Side-chain changes in a minibinder against Haemophilus single-stranded DNA-binding protein

The starting design is a 74-residue minibinder of three helices, set against a mostly β-strand surface of the single-stranded DNA-binding protein from Haemophilus. No experiment stands behind what follows, as the structures and all effects on binding come from computation.

Target sequence: MARNTNTVILVGHLGSDPEIRQFQNGGQIATFNLAIGDDYRDKQGNTVKRTHWIPIVVHGNSADVARQYLQKGSKICVTGKLVQESWQDQNGNNRTALKVATQSFEMLDSKANNETQQPSKDKEKPDPLSAAAEQDGFDDDIPF

Starting design: QSEREARMKALESVAEELKREAIRKHGIDEEDAEQFFDMQMAIAKEIIREGDDMTAEEFRDFYITMQKGHFGIQ

Structure prediction before any mutation:
Amino acid sequence: MARNTNTVILVGHLGSDPEIRQFQNGGQIATFNLAIGDDYRDKQGNTVKRTHWIPIVVHGNSADVARQYLQKGSKICVTGKLVQESWQDQNGNNRTALKVATQSFEMLDSKANNETQQPSKDKEKPDPLSAAAEQDGFDDDIPF
Amino acid sequence: QSEREARMKALESVAEELKREAIRKHGIDEEDAEQFFDMQMAIAKEIIREGDDMTAEEFRDFYITMQKGHFGIQ
Repeated sequence: MARNTNTVILVGHLGSDPEIRQFQNGGQIATFNLAIGDDYRDKQGNTVKRTHWIPIVVHGNSADVARQYLQKGSKICVTGKLVQESWQDQNGNNRTALKVATQSFEMLDSKANNETQQPSKDKEKPDPLSAAAEQDGFDDDIPF
Repeated sequence: QSEREARMKALESVAEELKREAIRKHGIDEEDAEQFFDMQMAIAKEIIREGDDMTAEEFRDFYITMQKGHFGIQ
């Protein structure tokens, strides 16, 4: 199976508080739309306001961080990958939409938000190098 | 499987109603309303794929909350 590079890095603000769903298996998801400003100057030198809206999905422990610390207007940097969803609508037409499956995010509202939050010491990942080495070991250098 | 598709259709019916209302009541541009509709349906599909039993009423509340933030309406 082919696995090609698919990475996006987005900075923007949440349009609403995250919607949180917890599944019976203990998993969880946080969802929200991220507003990304993209103002530009036209040929006459006028500033034209433009905002891109991107649906963001966050799974697992990061979803819990989003639940605890993010709200409407929060500024974050999201790193993740583009995912295309497809479905057939009620009229039989095929529809598609892009969303971002979050790999990680960083909170950018340092002073105003941090006064109301406990510093969250990021748990050292028990096996960050082992997980990375295991993926690298998948590529070619399996002697068996 | 067919239950998952039936649930997706139920959520889509709610979203269609809200999309039409956004255009008629709030004067939102049709292309913008259609894009927003697609964004919420992509999220709904993921939630259903994870096995969640999100109800039509929960999805309506979700859609309206996201719409208010997206378009800046009250």

Helix 2 of the binder lies across the strands, from target W87 and R95 at one end to F23 and H59 at the other. Helix 1 meets target W87, D89 and Q90, while helix 3 and the loop before it reach E19, R21, F32 and W53. Every change is made in the binder, and each mutant is compared with the parent sequence, the best design up to that point.

The E46H mutant is predicted to bind far worse. In the parent, E46 of helix 2 packs against target I29 and V57, hydrogen-bonds to H59 and forms a salt bridge with K99. Histidine lacks the negative charge for that bridge, a possible cause, though the mutant has no reliable pose to examine.

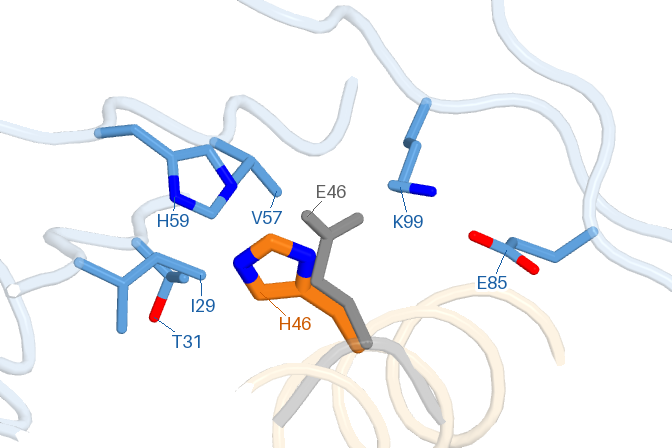
E46H overlaid on the parent's pose near target V57, H59 and K99, with the old side chain gray, the new one orange and target residues blue. In every panel, a dashed line is a polar contact in that particular model; a bond that most other predictions lack is treated as absent in the text.

H70D, in helix 3, lowers predicted affinity sharply. The histidine rests against target W53, and the aspartate mutant cannot be placed with confidence. Losing the ring contact may matter in this sequence, but what replaces it is unknown.

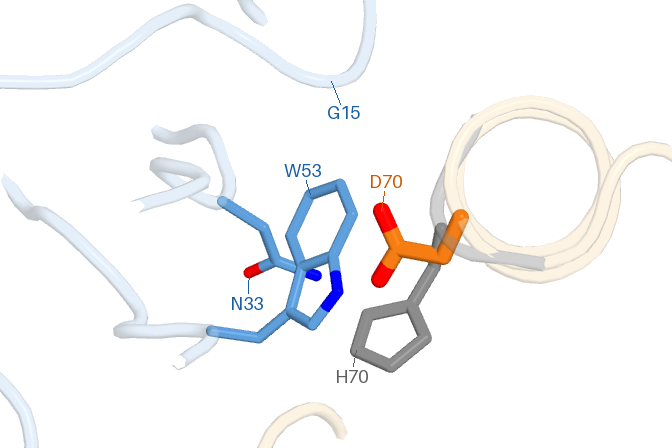
H70D overlaid on the parent's pose, beside target G15, N33 and W53.

With M39A in helix 2, predicted affinity is much lower. Methionine reaches across target N33, W53, I54 and P55, whereas alanine touches only P55. The methyl group probably leaves this largely nonpolar patch unfilled.

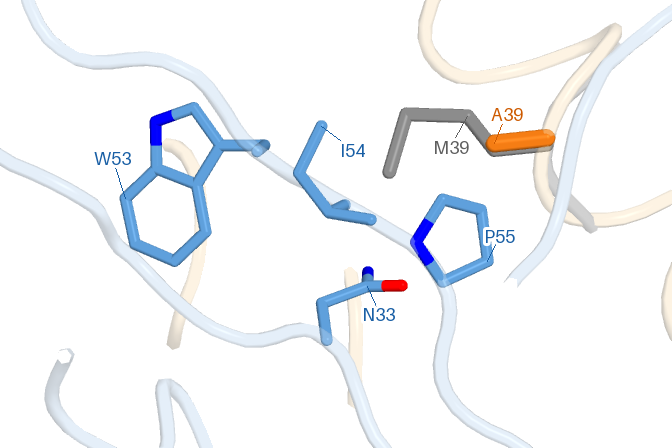
M39A with target N33, W53, I54 and P55.

The loop change M54G is predicted to bind much worse. M54 packs against target R21, and the mutant gives no dependable pose. Glycine removes the side chain and frees the backbone, either of which could be costly.

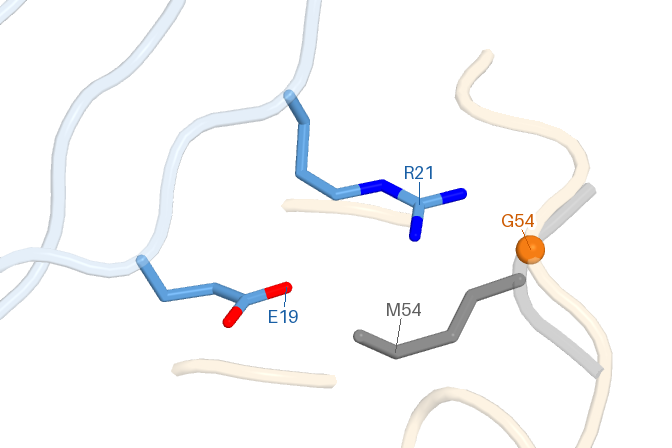
M54G overlaid on the parent's pose, near target E19 and R21.

T65R, in helix 3, brings a large increase in predicted affinity. Threonine only grazes target S16, but arginine hydrogen-bonds to the backbone of D17 and forms a salt bridge with E19. Its length and positive charge appear to suit this acidic edge. The mutant becomes the parent sequence.

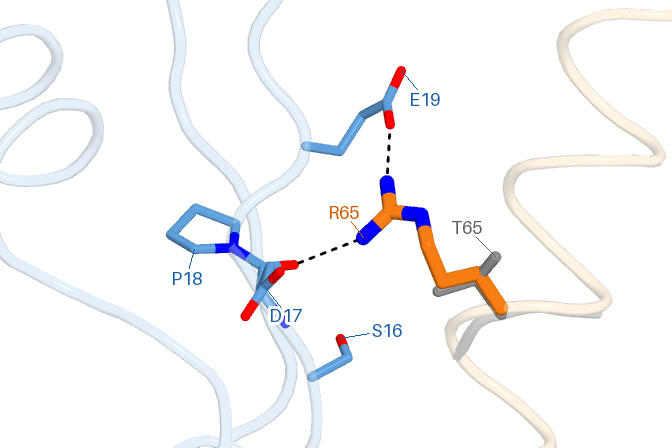
T65R with target S16, D17, P18 and E19.

Combining D38W, E46Q and I47D in helix 2 decreases predicted affinity greatly. W38 packs on target W87 and R95 but gives up the aspartate's salt bridge to R95. Q46 holds just a hydrogen bond to K99. D47 gains a bridge to target R21, while binder E58 loses its own, and binder E34 parts from R95. Lost charge pairs are a plausible cause, but no single change can be blamed.

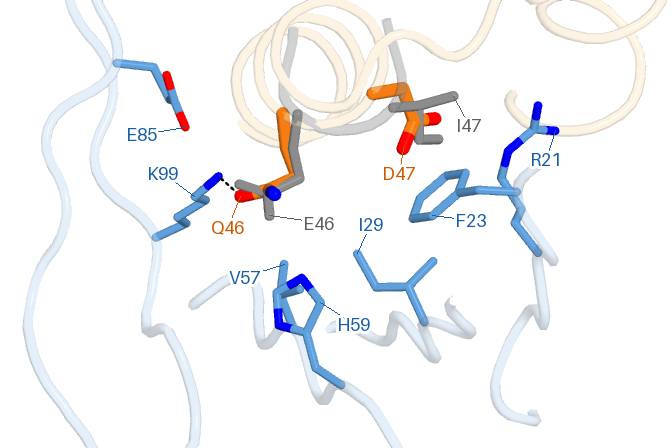
E46Q and I47D among target R21, F23, H59 and K99.

E50R, at the end of helix 2, is predicted to bind worse. Arginine keeps the glutamate's packing on target F23 and H59, reaches I29 and hydrogen-bonds to H59. Far away, binder E12 and S13 lose contacts with target Q90. The local gains do not explain the result, though a shift of the whole binder might.

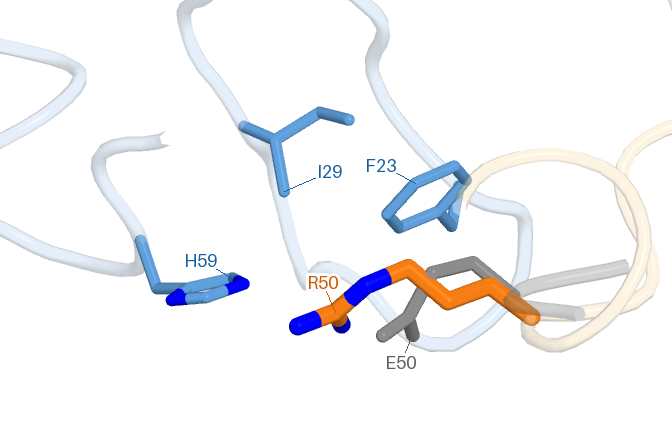
E50R with target F23, I29 and H59.

D53E leaves predicted affinity about the same and is not kept. Either acid at this loop position scarcely reaches target R21, so the extra methylene has little to act on.

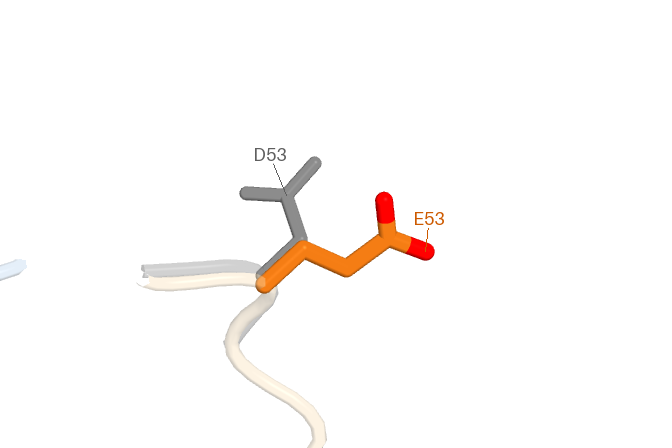
D53E, with no target residue near enough to be drawn.

For the mutant carrying E12D, M39A and G72N, predicted affinity is lower. In helix 1, D12 gains a hydrogen bond and packing with target W87, and near the binder's C terminus N72 makes a new hydrogen bond to target K72. A39 again touches only P55. Its result as a single change makes it the likeliest liability, although this mutant does not separate the effects.

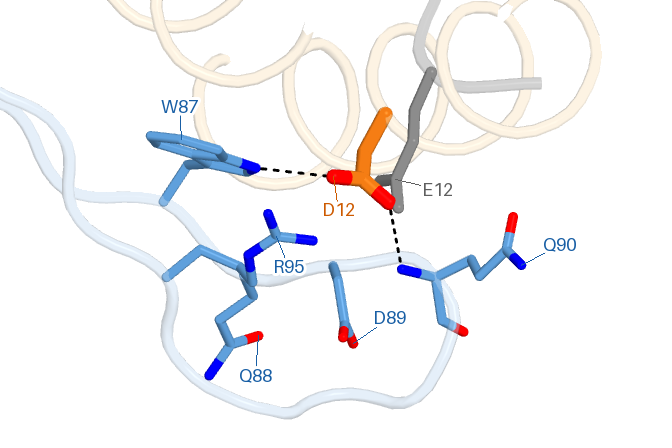
E12D with target W87, D89 and Q90.

E12D, F37R and H70D together are predicted to bind better. D12 trades the glutamate's contacts with target Q90 for a hydrogen bond and packing with W87. In helix 2, R37 replaces a phenylalanine that now hardly meets target R95, and puts a like charge near it. D70 stays against target W53, hydrogen-bonds to S16 and N33, and pairs backbone to backbone with G15. Binder Q40 also gains a hydrogen bond to N33.

The credit cannot be divided, and all three changes enter the parent sequence. H70D was unfavorable alone in the starting design, so its effect may depend on the other changes, perhaps on R65 anchoring the same helix.

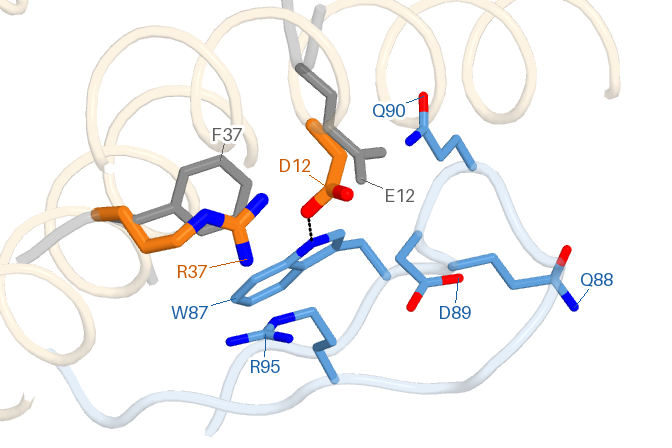
E12D and F37R with target W87, D89, Q90 and R95.

Predicted affinity falls steeply with D12N, A42M and E50L. N12 keeps the hydrogen bond to target W87 but not the packing, and L50 keeps F23 but loses H59. In helix 2, where A42 touches only target E85, methionine also reaches P55, W87, A97, L98 and K99. It may crowd the interface, since binder E34 and Q40 lose their bonds to target R95 and N33, but its effect is not isolated.

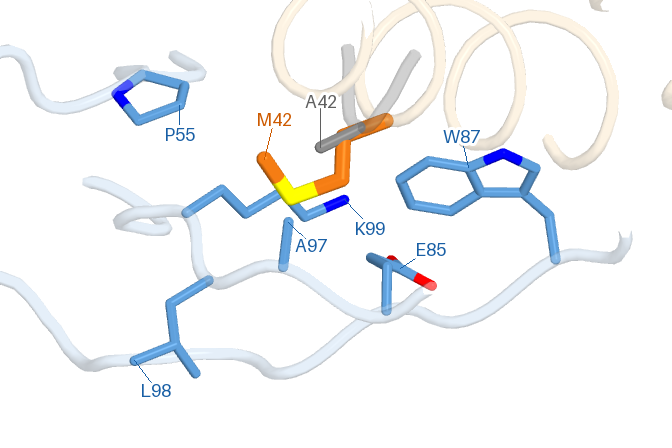
A42M among target P55, E85, W87, A97, L98 and K99.

The combination of E46H, I47L and D70N has essentially unchanged predicted affinity, and the parent stays. H46 retains the packing and the hydrogen bond to target H59, without the bridge to K99. L47 adds target I29 to the isoleucine's contact with R21. N70 holds target N33 and W53 but releases G15 and S16. The added packing may offset these losses.

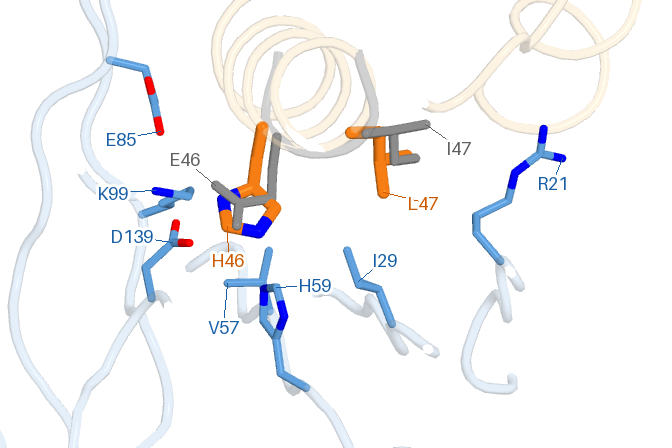
E46H and I47L near target R21, I29, H59 and K99.

The M39Y mutant is predicted to bind far worse. No trustworthy pose emerges to compare with methionine's fit against target N33, W53, I54 and P55. Taken with alanine, this suggests that the patch needs a side chain long enough to fill it yet more pliable than an aromatic ring.

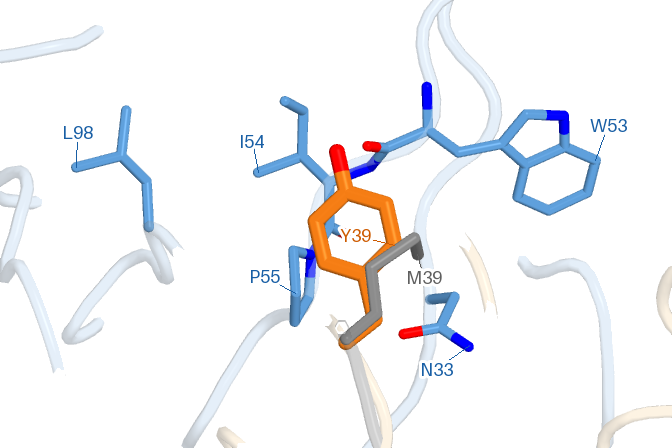
M39Y overlaid on the parent's pose, by target N33, W53, I54 and P55.

K45Q, in helix 2, makes no appreciable difference to predicted affinity and is not adopted. Like lysine, glutamine packs on target E85 and hydrogen-bonds to the backbone of S86. The positive charge therefore seems dispensable.

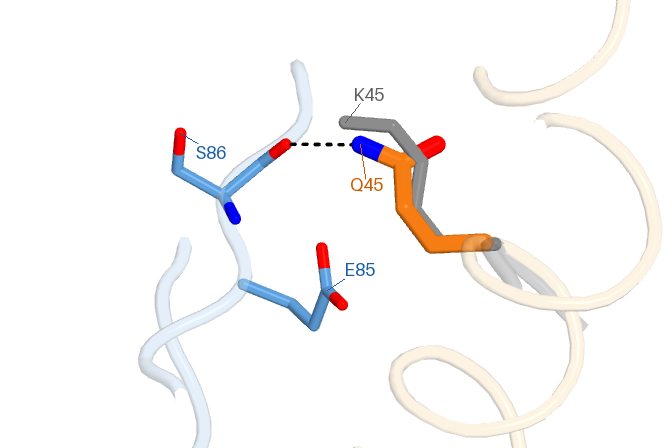
K45Q with target E85 and S86.

With D70E, predicted affinity decreases. Glutamate still meets target N33 and W53 but loses G15 and S16, and binder M66 also loses its backbone hydrogen bond to S16. The longer side chain may hold helix 3 away from this loop. N70 lost the same contacts without a net penalty, though it came with other changes.

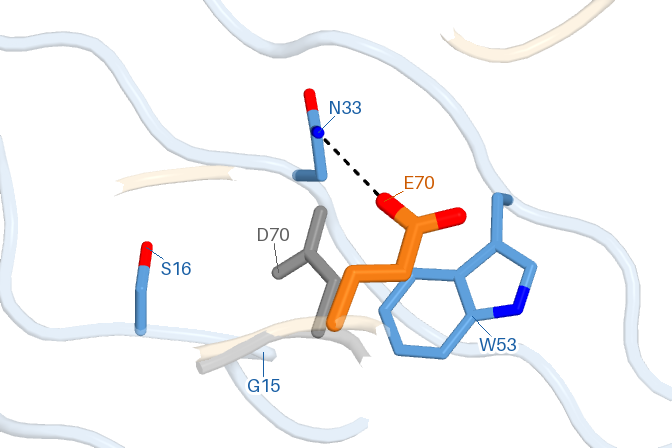
D70E with target G15, S16, N33 and W53.

A mutant with D12E, E58Q and R65F is predicted to bind much worse. Its pose is too uncertain to describe, but the changes remove the charges that pair E58 of helix 3 with target R21 and R65 with target E19, and lengthen the side chain at target W87. The earlier gain from T65R makes the loss of arginine a reasonable suspect.

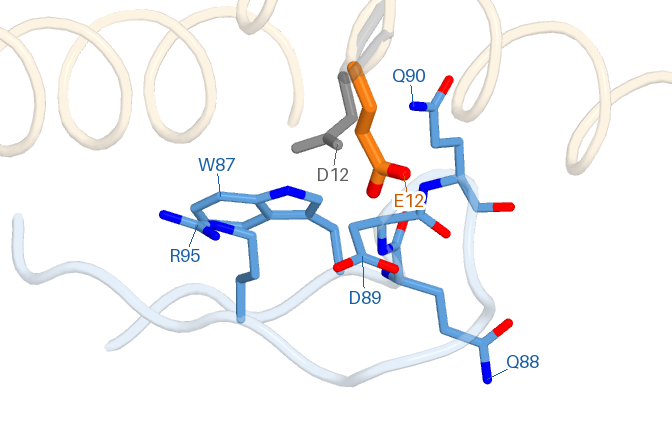
D12E overlaid on the parent's pose, near target W87, D89 and Q90.

E46H alone, made in the current parent, gives a much lower predicted affinity. Histidine preserves the packing on target V57, H59 and K99 and the hydrogen bond to H59, but the salt bridge to K99 goes. Binder Q40, M66 and D70 also lose hydrogen bonds to target N33 or S16. The charge appears important, and the neutral result alongside I47L and D70N suggests that those changes compensated.

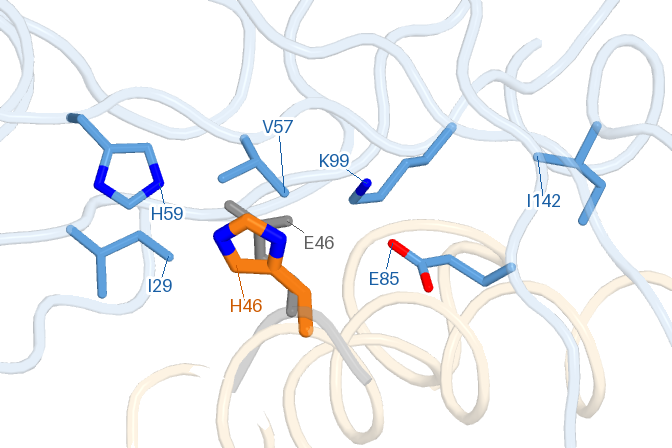
E46H with target I29, V57, H59, E85 and K99.

The best design carries E12D, F37R, T65R and H70D. It is predicted to bind far better than the starting design, and its interface is modelled with confidence.

Final design: QSEREARMKALDSVAEELKREAIRKHGIDEEDAEQFRDMQMAIAKEIIREGDDMTAEEFRDFYIRMQKGDFGIQ

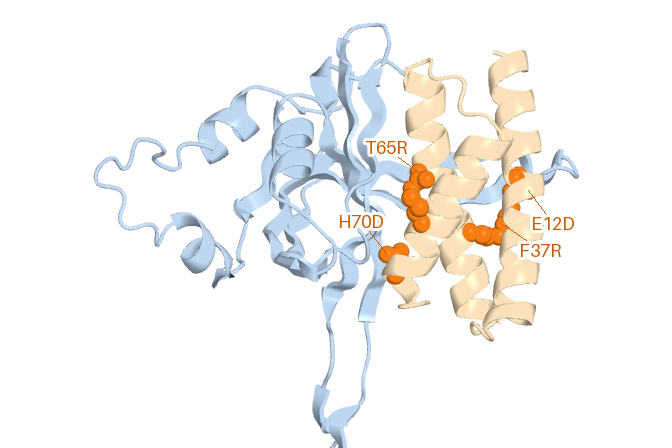
The final complex, with the target pale blue, the binder pale orange and the side chains that differ from the start as orange spheres.

The predictions favor a binder with a flexible nonpolar center and well-matched charges around it. Position 39 wants methionine against target W53, I54 and P55, position 46 a glutamate for target H59 and K99, and position 65 an arginine for target E19. M54 is worth keeping against target R21. Aspartate suits position 70 better than glutamate, but it is favored only in company with R65, D12 and R37.

Evidence from combined changes, which is less certain, supports D12 beside target W87, a small residue at 42, and acids at 38 and 58 facing target R95 and R21. Positions 45 and 53 tolerate the conservative changes tried. The changes to avoid are alanine or tyrosine at 39, glycine at 54, arginine at 50, and histidine on its own at 46.